An arginine on one strand of the target, a YbjN domain-containing protein, lies between the binder's second helix and the loop that follows it, within reach of both. The binder is a 70-residue miniprotein. All structures and binding effects described here are predicted by computation, not measured in a laboratory.

Target sequence: MNLTRKTVHTACIAIGTAAFLGASGATAQPMPIDTIDEAVLLSTVNEETVAPALAVVTGNQLVSVDADGNPMLIATATNGLRFEVRFRACEAISGESKRHCKGVFIVGVWDALPESDRAAFADLMTGFSRQNPAVNAGLTGDGSPYLVRYVIADFGTPQGNMVSEFANYIRSATEFQNAIGSLYTQ

Starting binder: MEEVIEKLNEVLEKAKEEGDIAMGRKIFDLISILAFGGQPYPPTEERKKRLARDIIEKYPETKPYLEQFL

In silico complex, binder last:
């Protein structure tokens, strides 16, 4: 009987984003869902605007850079799942320190599989992909399993949608890790 | 373990203030391993040892907390 708390539009108390965006290192717990207003439209996505939604479903996050030197987020779910949040279709805006992006690319990568296990990976992925149509699974060139989700935000996205996208990615990536776990026999 | 993670958070803030992105990521990685298990890539003892060594080298004040992983 908690329906009154599921409509958190009026119950969002945490307005001081700087204090909650200080979620560096081991906060140990996600921020409460009522620290965000799920209906608020994020007119753009970047490492600053999606960070509150990410904080609701992860134990920690850190702003880092990708291989091209572009800002991204790294984060850890409380079950230990580690992933990255990258941005696509980005534009630098005069007078602003943050890029305005139209896409969010959620990426998880696991340690490379031995060559002898790669056929087993392909067999597992047939069933996994059927059950998880919203993510894309594969192997890198060196045999590292990956799981990705691309979120389109060409016209912005509600904060609540970003929470759902991260939560759903974490669920699918947890299932992915469980499915491939036997391939890491060490 | 809580003391170790708290010390790592202290030096993570130093790395952020200094703009040392690479060291910040190493500290974040070690915190993630210690606090949450560090998946989806399973941590190894070798990975923990390498992270601890690199962090101690930059921030010697972490040695009493991290030398257990060496």
């Amino acid at each position: 009987m908690n329906l009154t708390r599921k409509t958190v539009h009026t119950a969002c108390i945490a307005i001081g984003t700087a204090a909650f965006l200080g979620a560096s290192g081991a906060t140990a717990q996600p921020m409460p869902i009522d620290t965000i207003d799920e209906a608020v439209l994020l007119s753009t996505v970047n490492e600053e605007t999606v960070a509150p939604a990410l904080a609701v479903v992860t134990g920690n996050q850190l702003v880092s850079v990708d291989a091209d030197g572009n800002p991204m987020l790294i984060a850890t779910a409380t079950n230990g799942l580690r992933f990255e949040v990258r941005f696509r279709a980005c534009e630098a805006i005069s007078g602003e320190s943050k890029r305005h992006c139209k896409g969010v690319f959620i990426v998880g990568v696991w340690d490379a599989l031995p060559e002898s296990d790669r056929a087993a990976f392909a067999d597992l992925m047939t069933g996994f992909s059927r059950q998880n149509p919203a993510v894309n699974a594969g192997l890198t060139g060196d045999g590292s399993p990956y799981l990705v989700r691309y979120v389109i935000a060409d016209f912005g996205t509600p904060q609540g949608n970003m929470v759902s996208e991260f939560a759903n990615y974490i669920r699918s990536a947890t299932e992915f890790q469980n499915a491939i776990g036997s391939l890491y026999t060490q | 373990m809580e003391e170790v993670i708290e010390k790592l958070n202290e030096v993570l803030e130093k790395a952020k203030e200094e703009g040392d992105i690479a060291m910040g990521r190493k500290i974040f990685d070690l915190i993630s391993i210690l606090a949450f298990g560090g998946q989806p890539y399973p941590p190894t003892e070798e990975r923990k040892k390498r992270l601890a060594r690199d962090i101690i080298e930059k921030y010697p004040e972490t040695k009493p907390y991290l030398e257990q992983f060496l």

That arginine, target Arg82, forms a salt bridge with binder Asp29. Each round applies one or two swaps to the incumbent, the best binder so far.

## Round 1: Ile21→Val and Phe28→Tyr

In the binder's second helix, Ile21 touches target Val65, while Phe28 covers target Asn60, Gln61, Leu62, Ile74 and Ala75. The predicted effect of Ile21→Val with Phe28→Tyr on binding is neutral, and the incumbent stays.

Both new residues keep those contacts, and Tyr28 adds hydrogen bonds to target Asn60 and Thr76. These may only repay the cost of taking a hydroxyl out of water.

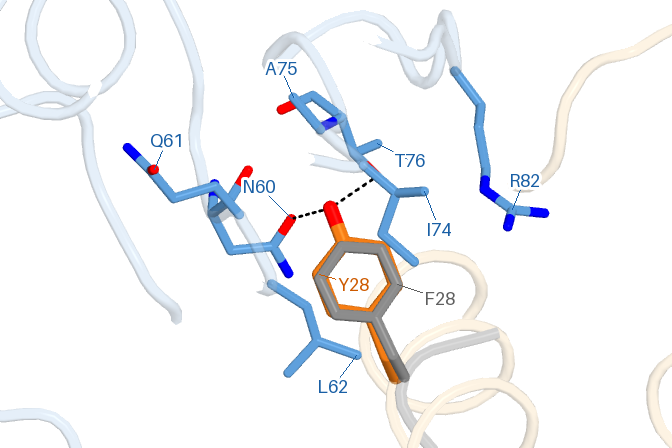
Phe28→Tyr, with the old side chain in gray, the new one in orange and target residues, including Asn60, Leu62 and Thr76, in blue. Here and below, any dashes link polar atoms that lie close in one sampled model; the discussion ignores those that don't recur across predictions.

## Round 2: Pro40→Asn

Binder loop residue Pro40 rests against target Leu81, Arg82 and Trp110, with a backbone hydrogen bond to the last. Were the binder to take on Pro40→Asn, the expected result would be a large improvement in binding. The swap is kept.

Asn40 retains the packing and hydrogen-bonds to the backbone of target Arg82 and Val109. Its amide probably satisfies exposed strand backbone, which proline's ring cannot do.

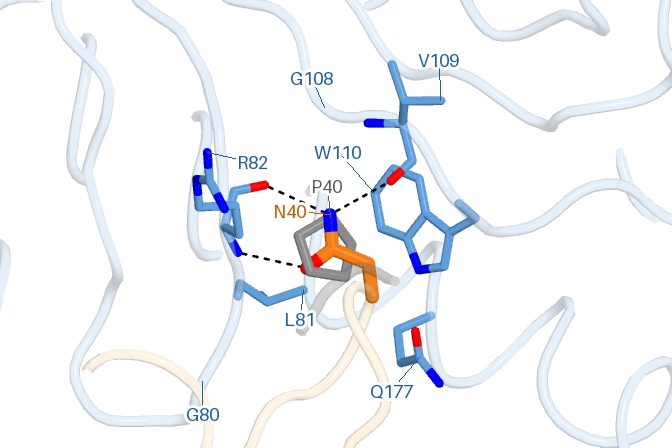
Pro40→Asn beside target Leu81, Arg82, Val109 and Trp110.

## Round 3: Arg25→Ile

Binder Arg25, in the second helix, touches target Ile74 and pairs with target Glu84, close to the like charge of target Arg82. Modelling Arg25→Ile suggests unchanged binding, so the incumbent stands.

Ile25 keeps the Ile74 contact in a shifted pose. Losing an attraction and a repulsion together may roughly cancel.

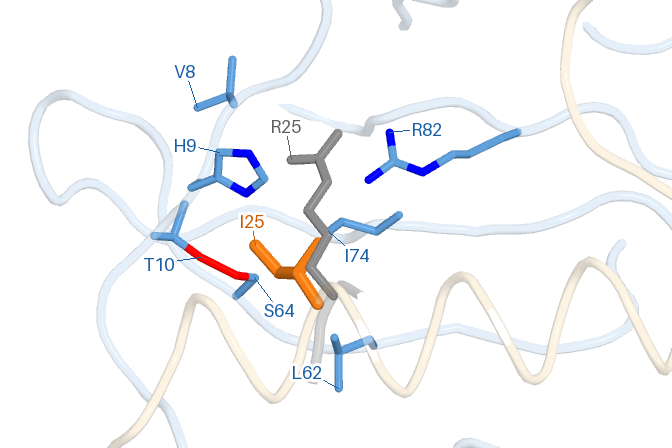
Arg25→Ile near target Ser64, Ile74 and Arg82.

## Round 4: Leu12→Val

Leu12 reaches from the binder's first helix to target Leu62. Predicted binding strength for the Leu12→Val variant seems lower than for the incumbent, and leucine stays.

Val12 meets target Asn60 instead, and the binder shifts, losing contacts with target Val65 and Glu84. The shorter side chain probably cannot reach Leu62 from the original position.

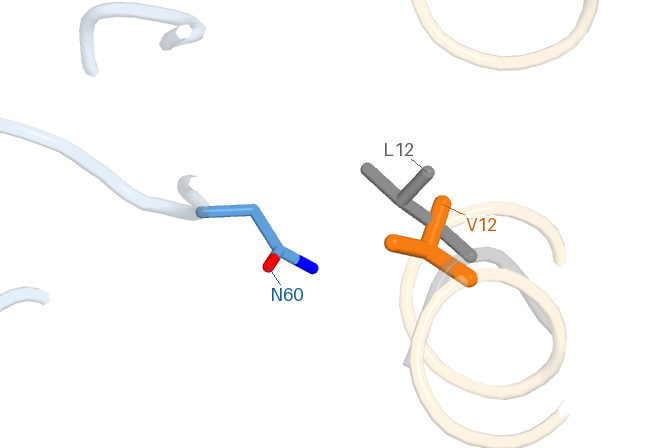
Leu12→Val near target Asn60, with the old binder overlaid on the new pose.

## Round 5: Phe36→Tyr and Gln39→Met

Phe36, late in the binder's second helix, contacts target Ala28, Gly59, Asn60, Thr76 and Thr78. Binder loop residue Gln39 lies along target Asn79, Gly80 and Leu81. The computed effect of Phe36→Tyr with Gln39→Met on binding is favorable, and both are carried forward.

Tyr36 hydrogen-bonds to the backbone of target Ala28 and Gly59. Met39 trades a hydrogen bond to target Asn79 for packing there and against target Gln177. Either swap could supply the gain.

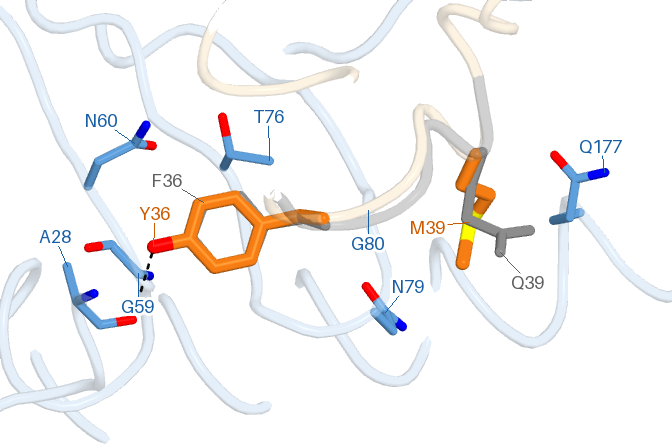
Phe36→Tyr and Gln39→Met among target Ala28, Gly59, Asn79 and Gln177.

## Round 6: Gly24→Ile

Gly24, in the binder's second helix, only grazes target Leu62. Were the binder to take on Gly24→Ile, the predicted result would be a large loss of binding. Glycine stays.

Ile24 reaches Leu62, but the binder moves and its Leu12 and Lys16 lose their hold on that residue. Glycine likely leaves the room that lets both helices approach.

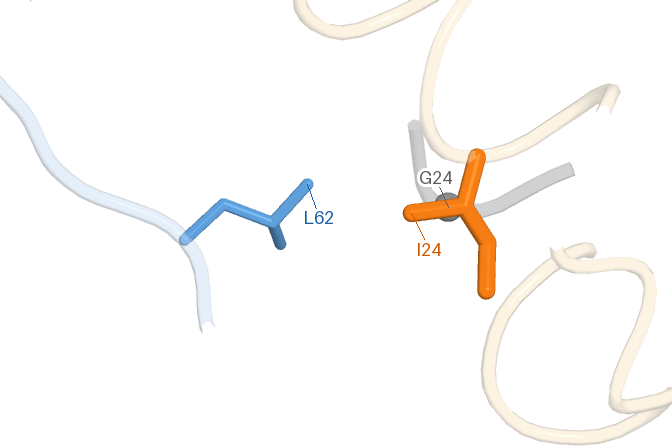
Gly24→Ile beside target Leu62.

## Round 7: Phe28→Ala

Binder Phe28 spans target Asn60, Gln61, Leu62, Ile74 and Ala75, and here also touches target Arg82. Modelling Phe28→Ala suggests much poorer binding, and the swap is dropped.

Ala28 makes only faint contact, the pose shifts, and binder Ser32 loses its hydrogen bond to target Thr76. Alanine apparently gives up the ring's packing without offering any interaction in its place.

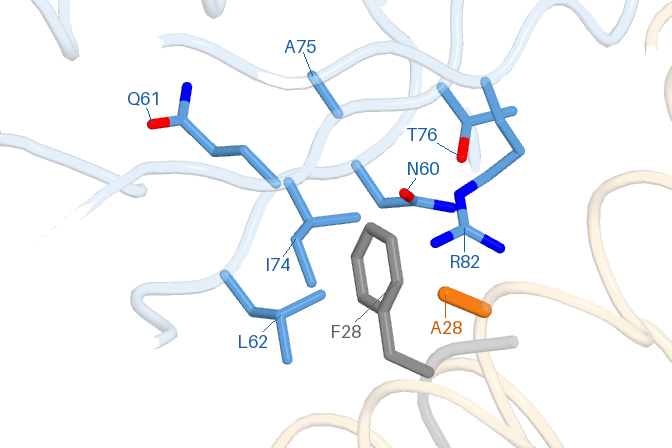
Phe28→Ala with target Asn60, Leu62, Ile74 and Thr76.

## Round 8: Leu12→Ala and Asn40→Asp

Binder Leu12 touches target Leu62, and binder Asn40 bonds to the backbone of target Arg82 and Val109. Computed binding strength with Leu12→Ala and Asn40→Asp seems far lower than for the incumbent. Neither is kept.

Neither new residue holds a steady contact, and the displaced binder loses the salt bridge from its Arg47 to target Asp111. Alanine lacks reach, and aspartate's charged side chain cannot donate hydrogen bonds to backbone carbonyls, so both may contribute.

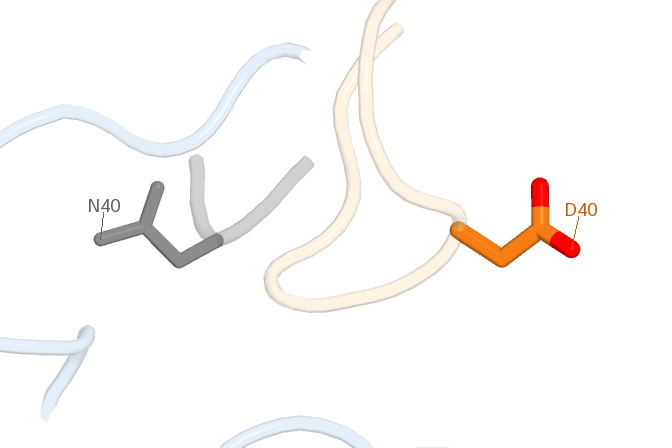
Asn40→Asp, with the old binder overlaid on the new pose and no target residue near enough to draw.

## Round 9: Ser32→Gln and Met39→Thr

Ser32, in the binder's second helix, hydrogen-bonds to target Asn60 and Thr76. Binder Met39 lies against target Asn79, Gly80, Leu81 and Gln177. The predicted effect of Ser32→Gln with Met39→Thr on binding is strongly detrimental, and the incumbent stays.

Gln32 bonds to the backbone of target Gly80 instead, while Thr39 scarcely reaches the target. Lost serine bonds, lost methionine packing or both could be responsible.

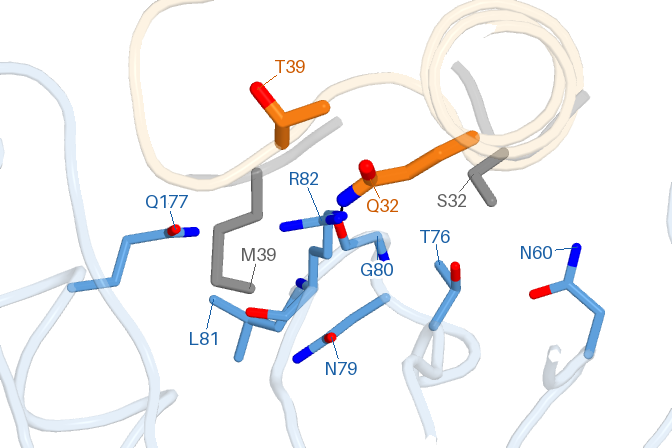
Ser32→Gln and Met39→Thr near target Asn60, Thr76, Gly80 and Gln177.

## Round 10: Pro42→Lys and Thr44→Pro

Binder loop residue Pro42 touches target Asp111, while Thr44, in the binder's third helix, has no steady target contact. Were the binder to take on Pro42→Lys and Thr44→Pro, binding would be expected to improve. Both join the incumbent.

Lys42 bonds through its backbone to Asp111, lies against target Tyr184 and hydrogen-bonds to target Gln177. Binder Asn40 and Tyr41 also gain contacts with Asp111. Pro44 has no steady contact either but may stiffen the start of its helix, so the credit cannot be assigned.

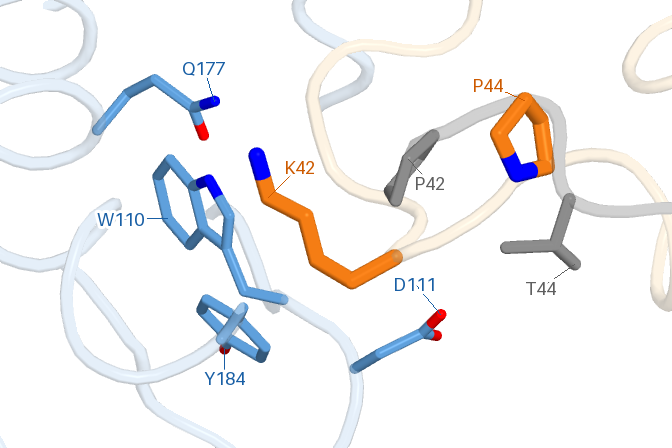
Pro42→Lys and Thr44→Pro with target Asp111, Gln177 and Tyr184, the old binder overlaid on the new pose.

## Round 11: Phe28→Ser

The ring of binder Phe28 still covers the strand surface around target Leu62 and Ile74. Modelling Phe28→Ser suggests essentially unchanged binding, and phenylalanine stays.

Ser28 touches Leu62 and hydrogen-bonds to target Arg82, while binder Arg25 regains a salt bridge to target Glu84 that the incumbent lacks. These polar contacts may make up for lost packing in a way alanine cannot, although the two swaps are made on different incumbents.

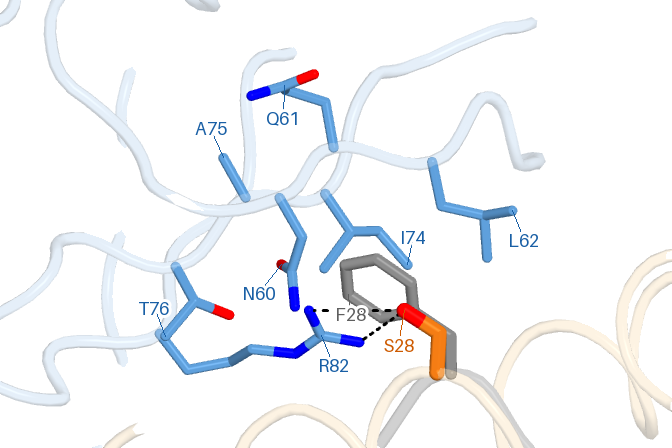
Phe28→Ser with target Leu62, Ile74 and Arg82.

## Round 12: Phe28→Glu and Pro43→Asn

Binder Phe28 occupies that same surface, and binder loop residue Pro43 just brushes target Asp111. Predicted binding strength with Phe28→Glu and Pro43→Asn seems far lower than for the incumbent. Both are dropped.

Glu28 touches target Leu62 and forms a salt bridge with target Arg82, while Asn43 remains peripheral. The bridge may not repay the cost of partly burying a charge, or removing proline may loosen the loop, where binder Lys42 loses its bond to target Gln177.

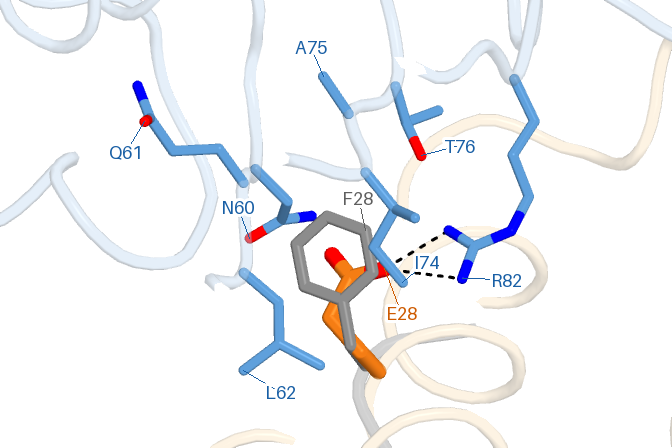
Phe28→Glu near target Leu62, Ile74 and Arg82.

## Round 13: Leu12→Val and Tyr36→Asp

Binder Leu12 meets target Leu62. Binder Tyr36 bonds to the backbone of target Ala26, Ala28 and Gly59 and rests on target Thr76 and Thr78. The computed effect of Leu12→Val with Tyr36→Asp on binding is strongly detrimental, so the incumbent stands.

The variant cannot be placed reliably on the target, leaving no contacts to interpret. Valine is unfavorable alone in round 4, and replacing an aromatic ring with a short, charged group plausibly adds to the loss.

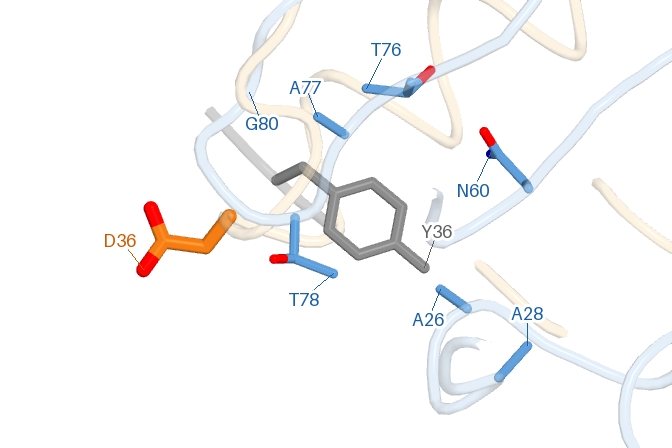
Tyr36→Asp near target Ala26, Ala28, Thr76 and Thr78, with the variant overlaid on the earlier design's pose.

## Round 14: Ala35→Tyr and Lys42→Leu

Ala35, in the binder's second helix, touches target Ala26, and binder Lys42 contacts target Asp111, Gln177 and Tyr184. Were the binder to take on Ala35→Tyr and Lys42→Leu, the predicted result would be weaker binding. Neither is adopted.

Tyr35 adds a hydrogen bond to the backbone of target Ala26. Leu42 keeps only Asp111, and binder Asn40 lets go of target Arg82. The losses along the loop may outweigh the gains, though either swap could cause them.

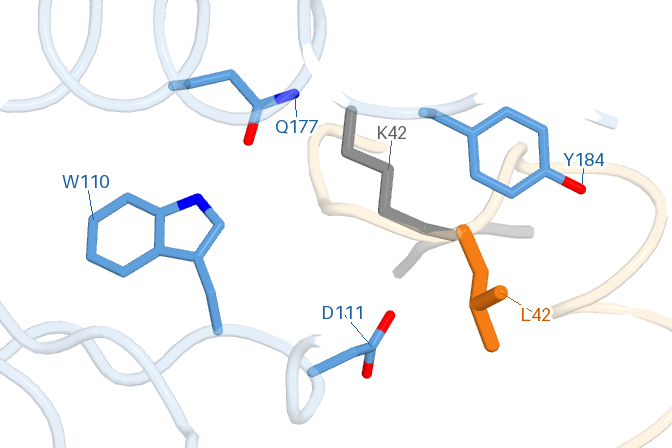
Lys42→Leu with target Trp110, Asp111, Gln177 and Tyr184.

## Round 15: Phe28→Leu and Tyr36→Phe

Binder Phe28 covers the patch around target Leu62, while binder Tyr36 bonds to the backbone of target Ala26, Ala28 and Gly59. Modelling Phe28→Leu with Tyr36→Phe suggests much poorer binding, and the incumbent stays.

Leu28 keeps part of the ring's footprint, but Phe36 moves toward target Asn79 and Gln177, and binder Ser32 loses its bonds to target Asn60 and Thr76. Reduced packing and a missing hydroxyl may together let the helix slide.

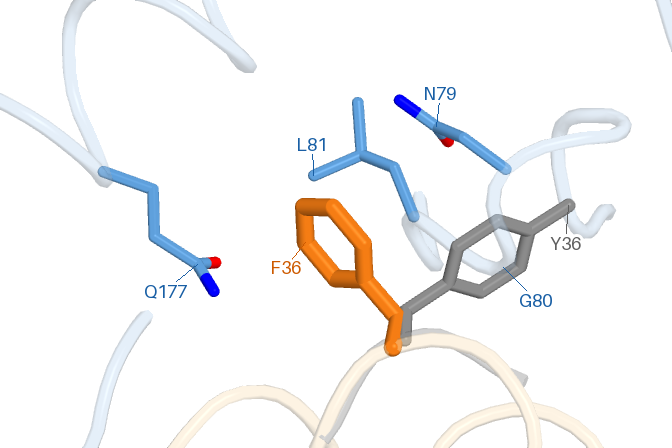
Tyr36→Phe near target Asn79, Gly80, Leu81 and Gln177, with the old binder overlaid on the new pose.

## Round 16: Lys42→Asn

Binder Lys42 touches target Asp111 and Tyr184 and hydrogen-bonds to target Gln177. Predicted binding strength for the Lys42→Asn variant seems level with the incumbent, so lysine stays.

Asn42 keeps the backbone bond to Asp111 and the contact with Tyr184. This suggests that the positive charge and the Gln177 bond are dispensable.

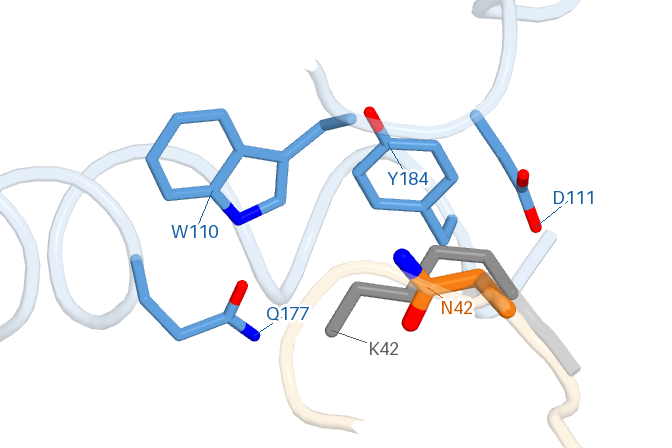
Lys42→Asn beside target Asp111, Gln177 and Tyr184.

## What the predictions favor

The best design is the incumbent from round 10, predicted to bind far better than the start, with a confidently modelled interface. It carries Phe36→Tyr, Gln39→Met, Pro40→Asn, Pro42→Lys and Thr44→Pro.

Final binder: MEEVIEKLNEVLEKAKEEGDIAMGRKIFDLISILAYGGMNYKPPEERKKRLARDIIEKYPETKPYLEQFL

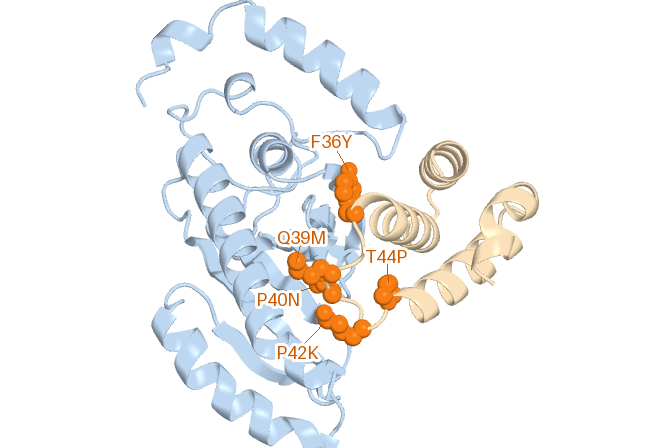
The final complex, with the target in pale blue, the binder in pale orange and side chains that differ from the start as orange spheres.

The predictions favor hydrogen bonds to the target's exposed backbone. The clearest case is binder Asn40, whose amide meets target Arg82 and Val109. Binder Tyr36, another backbone partner, and the long, nonpolar Met39 are favored as a pair. At binder position 42, lysine and asparagine serve about equally, and both reach target Tyr184.

On the binder's helices, the favored arrangement has Leu12 reaching target Leu62, Gly24 leaving room beside it, and a small, polar Ser32 facing target Asn60 and Thr76. Binder position 28 accepts an aromatic ring or a hydrogen-bonding serine, but alanine fares poorly. Binder Asp29 and Arg47 retain salt bridges to target Arg82 and Asp111, though neither is tested directly, while binder positions 21 and 25 tolerate the swaps tried.

The predictions argue against bulk at binder position 24 and shorter side chains at 12. On the weaker evidence of paired swaps, they also disfavor acidic residues at 28, 36 and 40. A new contact is not expected to help when it displaces the ones already holding the binder in place.